Scientist: The target is the immunity protein Imm1 from Actinomycetes: MSREPVLRATSESGDVILDPSEDALFMMFEDLEAGDSTYLIVESLTDATGQTYAQSARNDDGTYIVEYRDGRPDRHFGADAQDMRTAHSLIAGWACEIPGWREDVTWRPVSF

The starting binder is a nanobody: QVQLQESGGGLEQPGGSLRLSCATSGVTSGIKTIGWYRQAPGKQRELVATFNEGGITNYADFVEGRFTISRDNAKNTVYLQMNGLRPEDTAVYYCHALKLTRIRGLKKDYWGQGTQVTVSS

Folding the sequences together gives this model.
Amino acid sequence: MSREPVLRATSESGDVILDPSEDALFMMFEDLEAGDSTYLIVESLTDATGQTYAQSARNDDGTYIVEYRDGRPDRHFGADAQDMRTAHSLIAGWACEIPGWREDVTWRPVSF
Amino acid sequence: QVQLQESGGGLEQPGGSLRLSCATSGVTSGIKTIGWYRQAPGKQRELVATFNEGGITNYADFVEGRFTISRDNAKNTVYLQMNGLRPEDTAVYYCHALKLTRIRGLKKDYWGQGTQVTVSS
């Protein structure tokens, strides 16, 4: 039986990575750090509504916006990560379901 | 940015029908999903129906085949046909778009003002 992908990572370059590993996500963050890309988004393909995803972008000061949405627009949370490795840890934790990503930073609701 | 304007709400009897319209204007490129949410007094806003960018529809379970989402791209309008209305469908219905921003590429929500649907008991 074929296995359907459950995650899709995309970046500004238009590259698409299905079911990205921690290392694949790290390479995408390296592109942000180097200025070769401006954002990355990882979305759940098992949520047909399109409302389950995480995203990150690098700020001019070297910090990173990190956000995730938990199935609904009113469940959208954000944090500023102080560096690339922290932002990667949060996105990879969300994507690969590694315990600790929720507790490692203070998440705040993001107004729409 | 994108602007969303709903119309078509009103008062109906149980079993009745309404068609809601959402006119879109402004910068519409980058829309990943567009559709309808609703909010009854004292409750959280909940999904009703959406299109994704590939034209795939998704409906909340409570719709039970009674509502149909459609679009007319020539008119930049998304519709919600609501049949078999029940008193529990009473809510403010909001058009919603989830769209990539051009500058940062992050997804952002855009909401209309809402249109009231009331189904009498």

Where do they meet?

Colleague: On the target's strands and nearby loops. Numbering runs sequentially along each chain, not by an antibody scheme. The binder's CDR3 loop covers target Ile41, Tyr53 and Gln55, with its Asp109 forming a salt bridge to target Arg69. The framework meets target Arg72, Pro73 and Phe112. All structures and effects here come from computer prediction, with nothing measured in a lab.

Scientist: What does the binder swap p.Lys107Leu do in CDR3?

Colleague: It is predicted to stabilize the complex greatly, and becomes the current lead. Leucine keeps lysine's packing against target Ile41 and Tyr53 and its backbone hydrogen bond to Gln55. Binder Lys32 takes over the salt bridge to target Glu43, though near the positive Arg8, and binder Leu100 reaches target Tyr39. A nonpolar side chain probably suits this patch better.

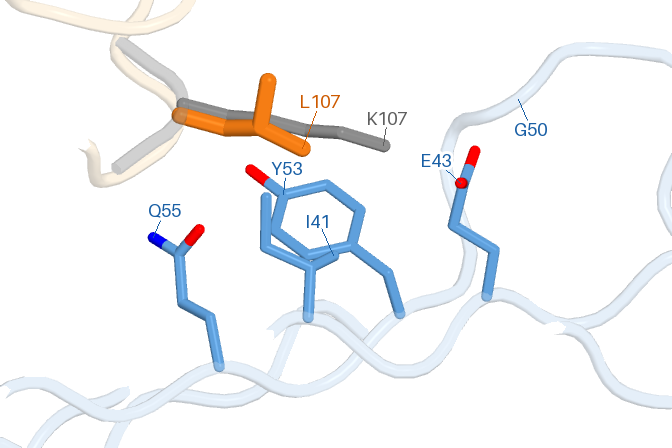
The swap p.Lys107Leu, old side chain gray and new orange, with target Ile41, Glu43, Tyr53 and Gln55 in blue. In every panel, a dashed line is a polar contact in that particular model; the discussion ignores those that don't recur across predictions.

Scientist: And p.Lys108His, next door?

Colleague: Predicted binding is essentially unchanged, so the current lead stays. Lysine has no lasting contact, while histidine rests against target Phe112 without evident benefit.

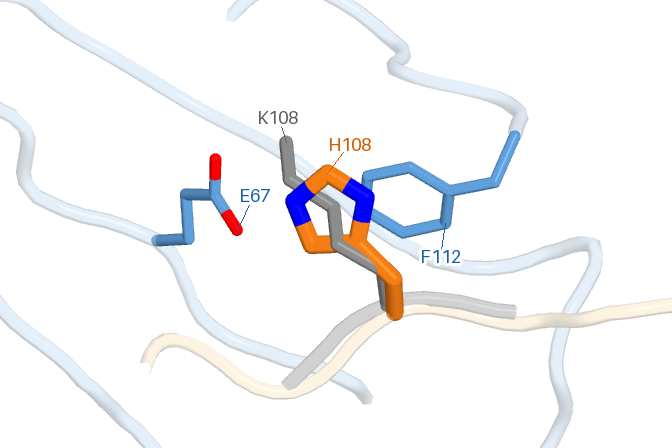
The swap p.Lys108His with target Glu67 and Phe112.

Scientist: What about p.Leu107Ile?

Colleague: The predicted effect is strongly negative. Isoleucine keeps leucine's partners, but binder Thr33, Asn58 and Leu98 lose target Gln51, Ala48 and Tyr53, respectively. Branching nearer the backbone may shift the fit, so being nonpolar seems insufficient.

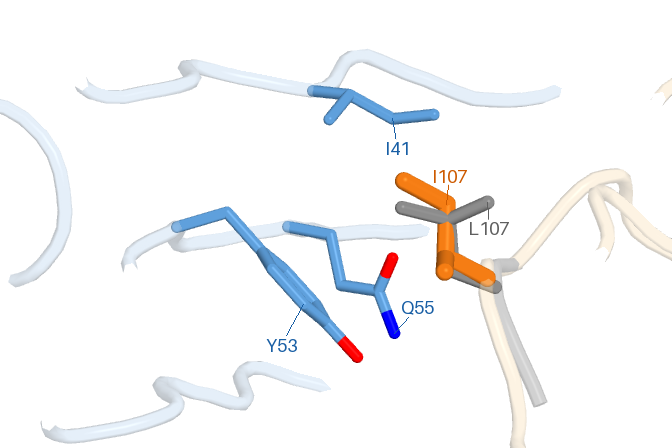
The swap p.Leu107Ile with target Ile41, Tyr53 and Gln55.

Scientist: How about p.Asn58Val in CDR2 with p.Leu100Asn in CDR3?

Colleague: This mutant is predicted to strengthen binding and becomes the current lead. Val58 keeps target Ala48 but drops Thr49, and Asn100 only grazes target Tyr39 and Ile41, where leucine lay against Tyr39. Binder Asn52 gains a hydrogen bond to the target's Ala48 backbone, perhaps offsetting binder Arg104 and Leu106 leaving target Ile65. Neither swap can be credited alone.

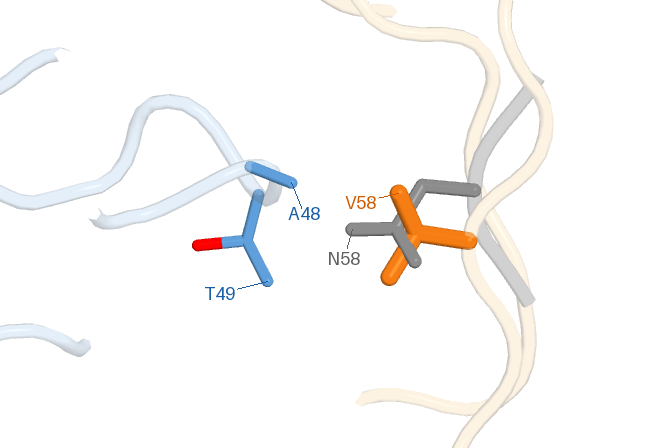
The swap p.Asn58Val with target Ala48 and Thr49.

Scientist: What comes of p.Gly105Leu in CDR3?

Colleague: It is predicted to weaken binding. Glycine skims target Tyr39 and Ile41, whereas leucine sits against Tyr39. That added contact doesn't explain the loss.

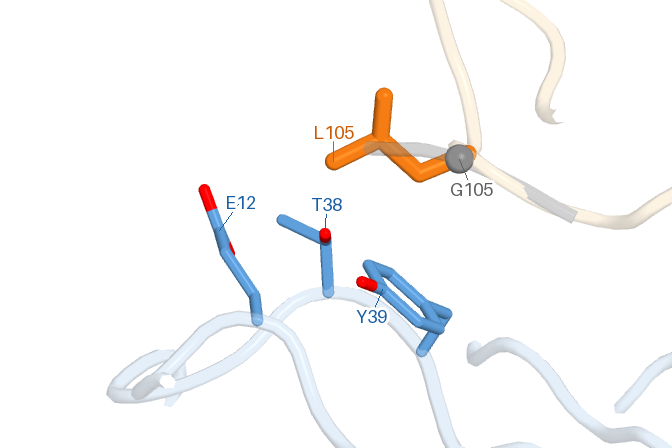
The swap p.Gly105Leu with target Glu12, Thr38 and Tyr39.

Scientist: And p.Arg104Thr with p.Asp109Thr, both in CDR3?

Colleague: Together they are predicted to destabilize the complex severely. Position 104 merely trades a faint touch on target Tyr39 for one on Ile65. Thr109 loses the salt bridge to target Arg69, while binder Thr33 and Leu47 release target Gln51 and Thr49. The missing charge is a plausible cause, though not isolated.

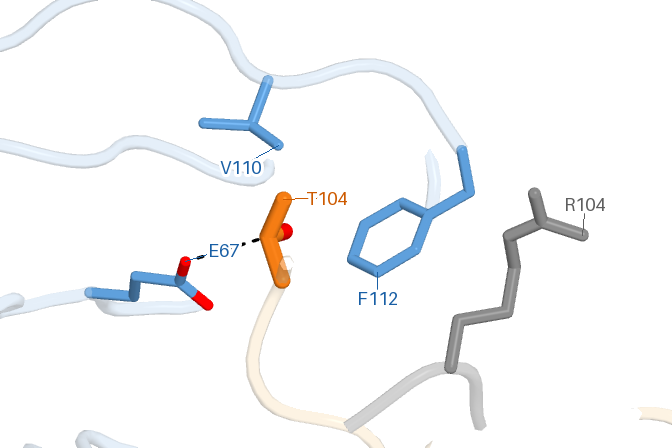
The swap p.Arg104Thr, with the old binder overlaid on the new pose, beside target Glu67, Val110 and Phe112.

Scientist: What about p.Asn52Asp in CDR2 plus p.Gly105Glu?

Colleague: The predicted effect is negative. Glu105 lies against target Tyr39 and binder Val58 picks up target Thr49, but Asp52 loses the bond to the target's Ala48 backbone. Aspartate lacks asparagine's hydrogen-donating amide, which may be why.

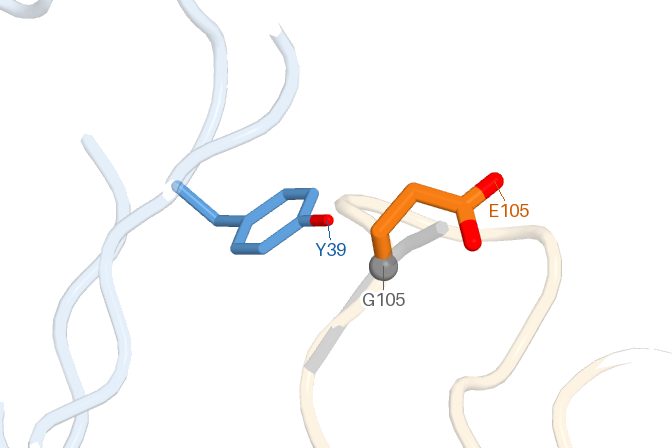
The swap p.Gly105Glu with target Tyr39.

Scientist: Suppose CDR3 takes p.Arg104Gln and p.Leu106Ser?

Colleague: Binding is predicted to weaken sharply. Leu106 spans target Gln55, Ser56 and Ala57, while serine reaches only Gln55, and Gln104 loses a faint touch on target Tyr39. Reduced coverage of the strand probably outweighs a new hydrogen bond from binder Asn100 to Tyr39.

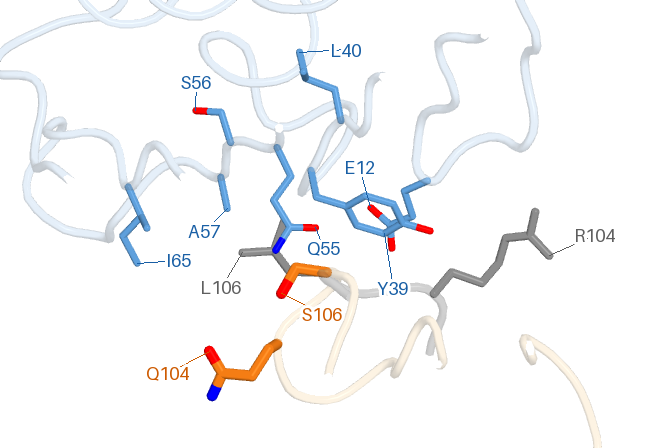
The swaps p.Leu106Ser and p.Arg104Gln with target Tyr39, Gln55, Ser56 and Ala57.

Scientist: And p.Asn100Gln together with p.Lys108His?

Colleague: The predicted effect is positive, and both enter the current lead. Glutamine, one carbon longer, turns glancing contacts into a hydrogen bond with target Tyr39 and packing against Ile41. His108 again meets target Phe112. Since histidine alone makes no difference in an earlier lead, glutamine's reach may matter more, but the two could cooperate.

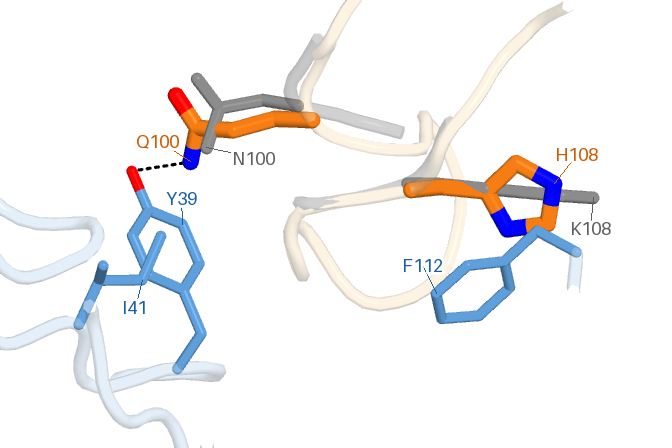
The swaps p.Asn100Gln and p.Lys108His with target Tyr39, Ile41 and Phe112.

Scientist: How does p.Gly105Val with p.Leu106Glu fare?

Colleague: The pair is predicted to destabilize the complex greatly. Val105 contacts target Thr38 and Tyr39, but Glu106 gives up target Ala57 and sits near Glu67, where the negative charges probably repel. Binder Gln100 also slips off target Ile41.

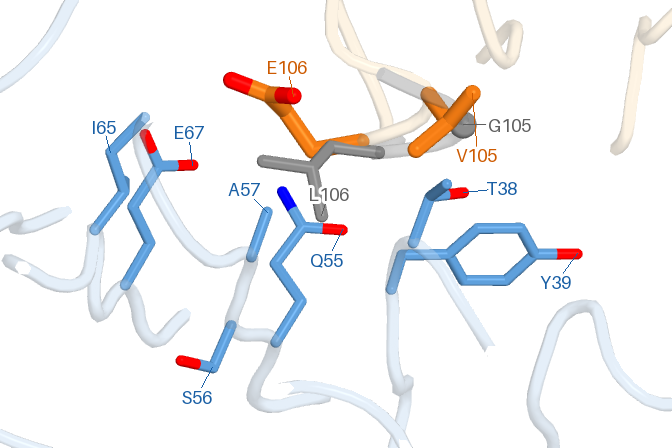
The swaps p.Leu106Glu and p.Gly105Val with target Thr38, Tyr39, Gln55, Ala57 and Glu67.

Scientist: What of p.Gln100Leu with p.Leu107Tyr?

Colleague: This mutant is predicted to weaken binding. Leu100 touches target Tyr39 but loses the hydrogen bond and the Ile41 contact. Tyr107 keeps leucine's partners and adds target Glu43, while binder Leu106 regains target Ser56. Either the lost bond or the bulkier ring could be responsible.

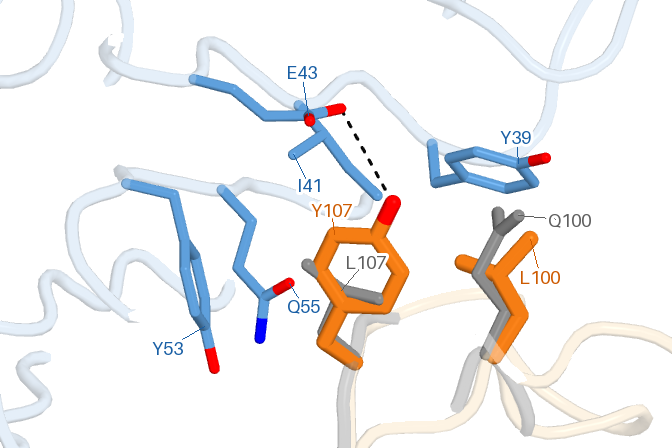
The swaps p.Leu107Tyr and p.Gln100Leu with target Tyr39, Ile41, Glu43 and Tyr53.

Scientist: And p.Asn52Gly with p.Asp109Asn?

Colleague: The predicted effect is strongly negative. The binder cannot be placed reliably, so its new contacts are unknown. The old side chains hold the target's Ala48 backbone, Arg69 and Phe112, and changing both may remove too much support.

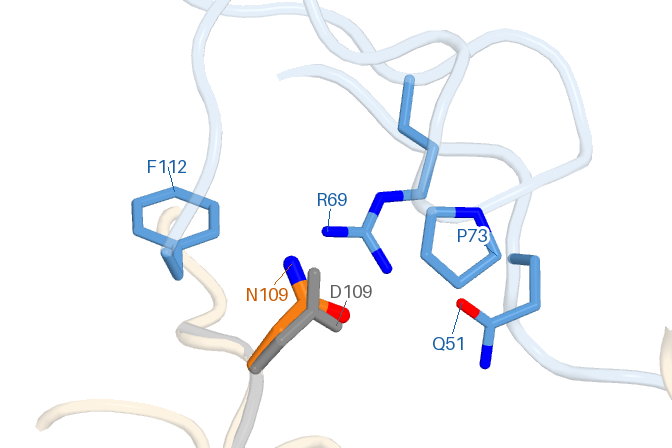
The swap p.Asp109Asn, with the mutant overlaid on the earlier pose, beside target Gln51, Arg69, Pro73 and Phe112.

Scientist: What does p.Gly105Arg do alone?

Colleague: Its predicted effect is neutral, and the current lead keeps glycine. Arginine leans on target Tyr39 as leucine does, so size alone seems not to explain leucine's penalty.

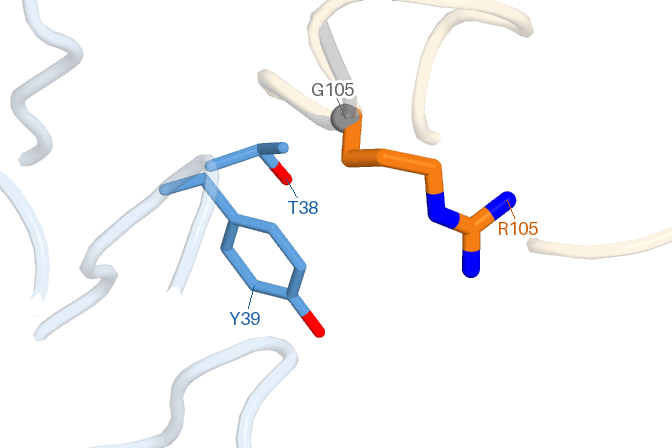
The swap p.Gly105Arg with target Thr38 and Tyr39.

Scientist: How about p.Ile56Ser in CDR2 with p.Gly105Glu?

Colleague: Predicted stability stays about level, so neither is kept. Position 56 has no persistent contact either way, and Glu105 meets target Tyr39 while near the like-charged Glu12. This tolerance hints that Asp52 is the liability in the earlier pairing.

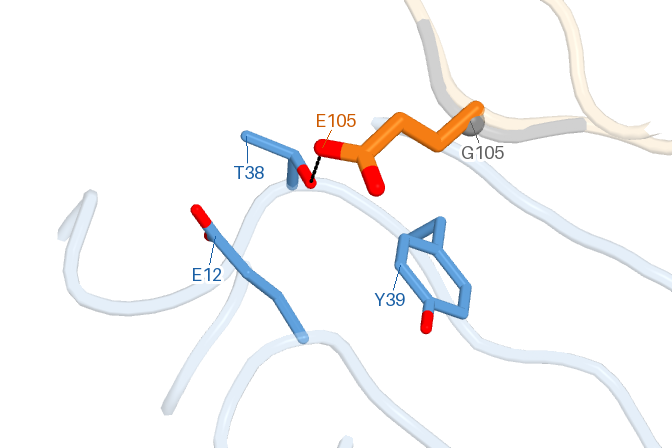
The swap p.Gly105Glu with target Glu12, Thr38 and Tyr39.

Scientist: And p.Gln100Ile plus p.Gly105Phe?

Colleague: They are predicted to destabilize the complex. Ile100 retains target Ile41 but cannot hydrogen-bond to Tyr39 through its side chain. New packing, from Phe105 onto Tyr39 and binder Leu106 onto target Ser56, apparently doesn't compensate, and phenylalanine may carry its own cost.

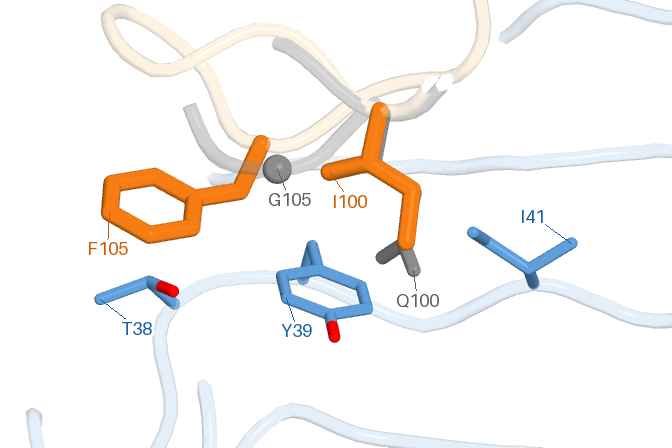
The swaps p.Gln100Ile and p.Gly105Phe with target Thr38, Tyr39 and Ile41.

Scientist: What about p.Glu53Leu in CDR2 with p.Asp109Tyr?

Colleague: Binding is predicted to weaken drastically. No trustworthy arrangement emerges to show new contacts. The swaps remove two acids that pair with target Arg8 and Arg69, respectively, which plausibly accounts for the loss.

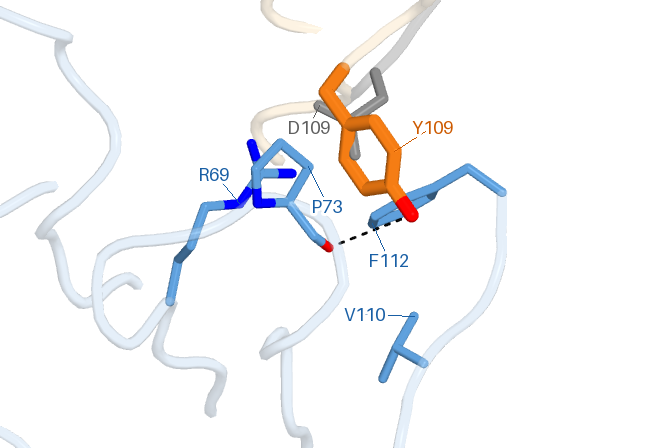
The swap p.Asp109Tyr with target Arg69, Pro73, Val110 and Phe112.

Scientist: And p.Thr33Ile in CDR1 with p.Leu106Tyr?

Colleague: A large negative effect is predicted. Ile33 exchanges threonine's hydrogen bond to target Gln51 for contact with Gly50. Tyr106 keeps target Gln55 and Ala57 and extends to Glu67. The missing hydroxyl at 33 or the extra bulk at 106 may be at fault.

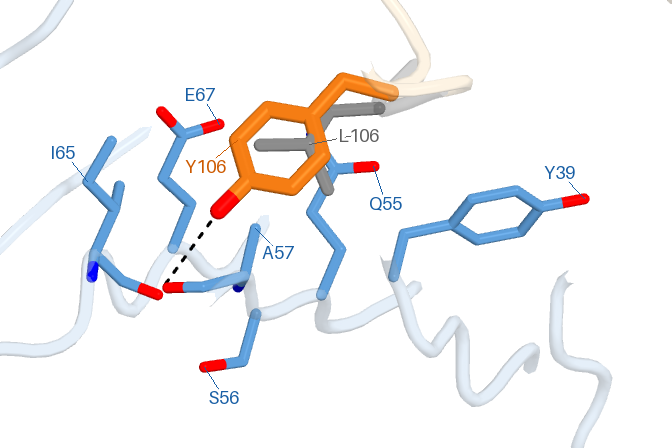
The swap p.Leu106Tyr with target Gln55, Ala57 and Glu67.

Scientist: What happens with p.Lys32Leu in CDR1 and p.Leu98Pro in CDR3?

Colleague: This mutant is predicted to destabilize the complex heavily. Leu32 loses the salt bridge to target Glu43, and Pro98 leaves target Tyr53, only brushing Gln51 and Arg69. Binder Lys99 steps in at target Glu43, Gly50 and Tyr53, but binder Thr33, Asn52 and Gln100 lose their hydrogen bonds. Proline may reshape the loop, though its share is uncertain.

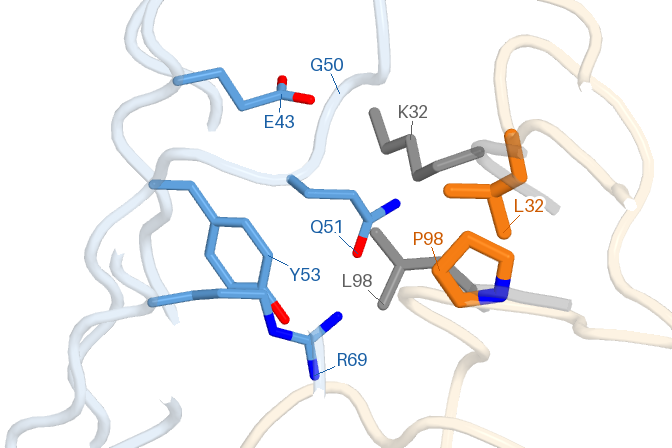
The swaps p.Leu98Pro and p.Lys32Leu with target Glu43, Gln51, Tyr53 and Arg69.

Scientist: Which design is best overall?

Colleague: The one carrying p.Asn58Val, p.Leu100Gln, p.Lys107Leu and p.Lys108His, predicted to bind far better than the start, with a confidently modelled interface: QVQLQESGGGLEQPGGSLRLSCATSGVTSGIKTIGWYRQAPGKQRELVATFNEGGITVYADFVEGRFTISRDNAKNTVYLQMNGLRPEDTAVYYCHALKQTRIRGLLHDYWGQGTQVTVSS

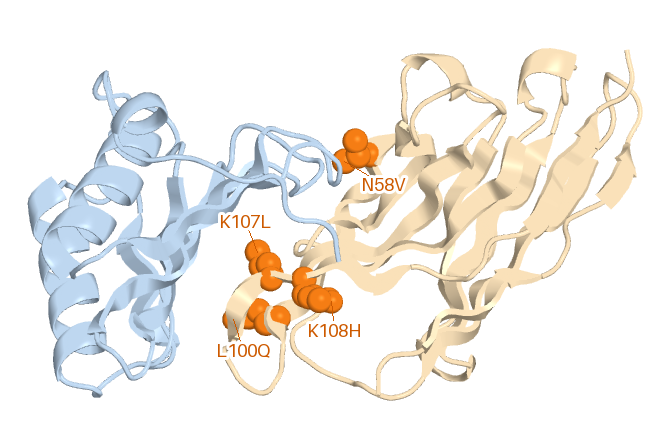
The whole final complex, target pale blue and binder pale orange, with side chains that differ from the start as orange spheres.

Scientist: So what does this target want from a binder?

Colleague: The predictions most clearly favor leucine at binder 107, against target Ile41 and Tyr53. Paired swaps also suggest leucine at 106 over target Gln55 and Ala57, glutamine at 100 for target Tyr39 and Ile41, and aspartate at 109 facing target Arg69. With the same caution, they favor keeping binder Leu98 for packing, Thr33 and Asn52 for hydrogen bonds, and Lys32 and Glu53 for salt bridges.

They disfavor isoleucine at binder 107 and leucine at 105, where nothing tried improves on glycine. Mutants with serine, glutamate or tyrosine at 106, proline at 98, or no acid at 109 also fare poorly. Overall, they favor well-shaped nonpolar side chains surrounded by intact polar contacts over simply adding more packing.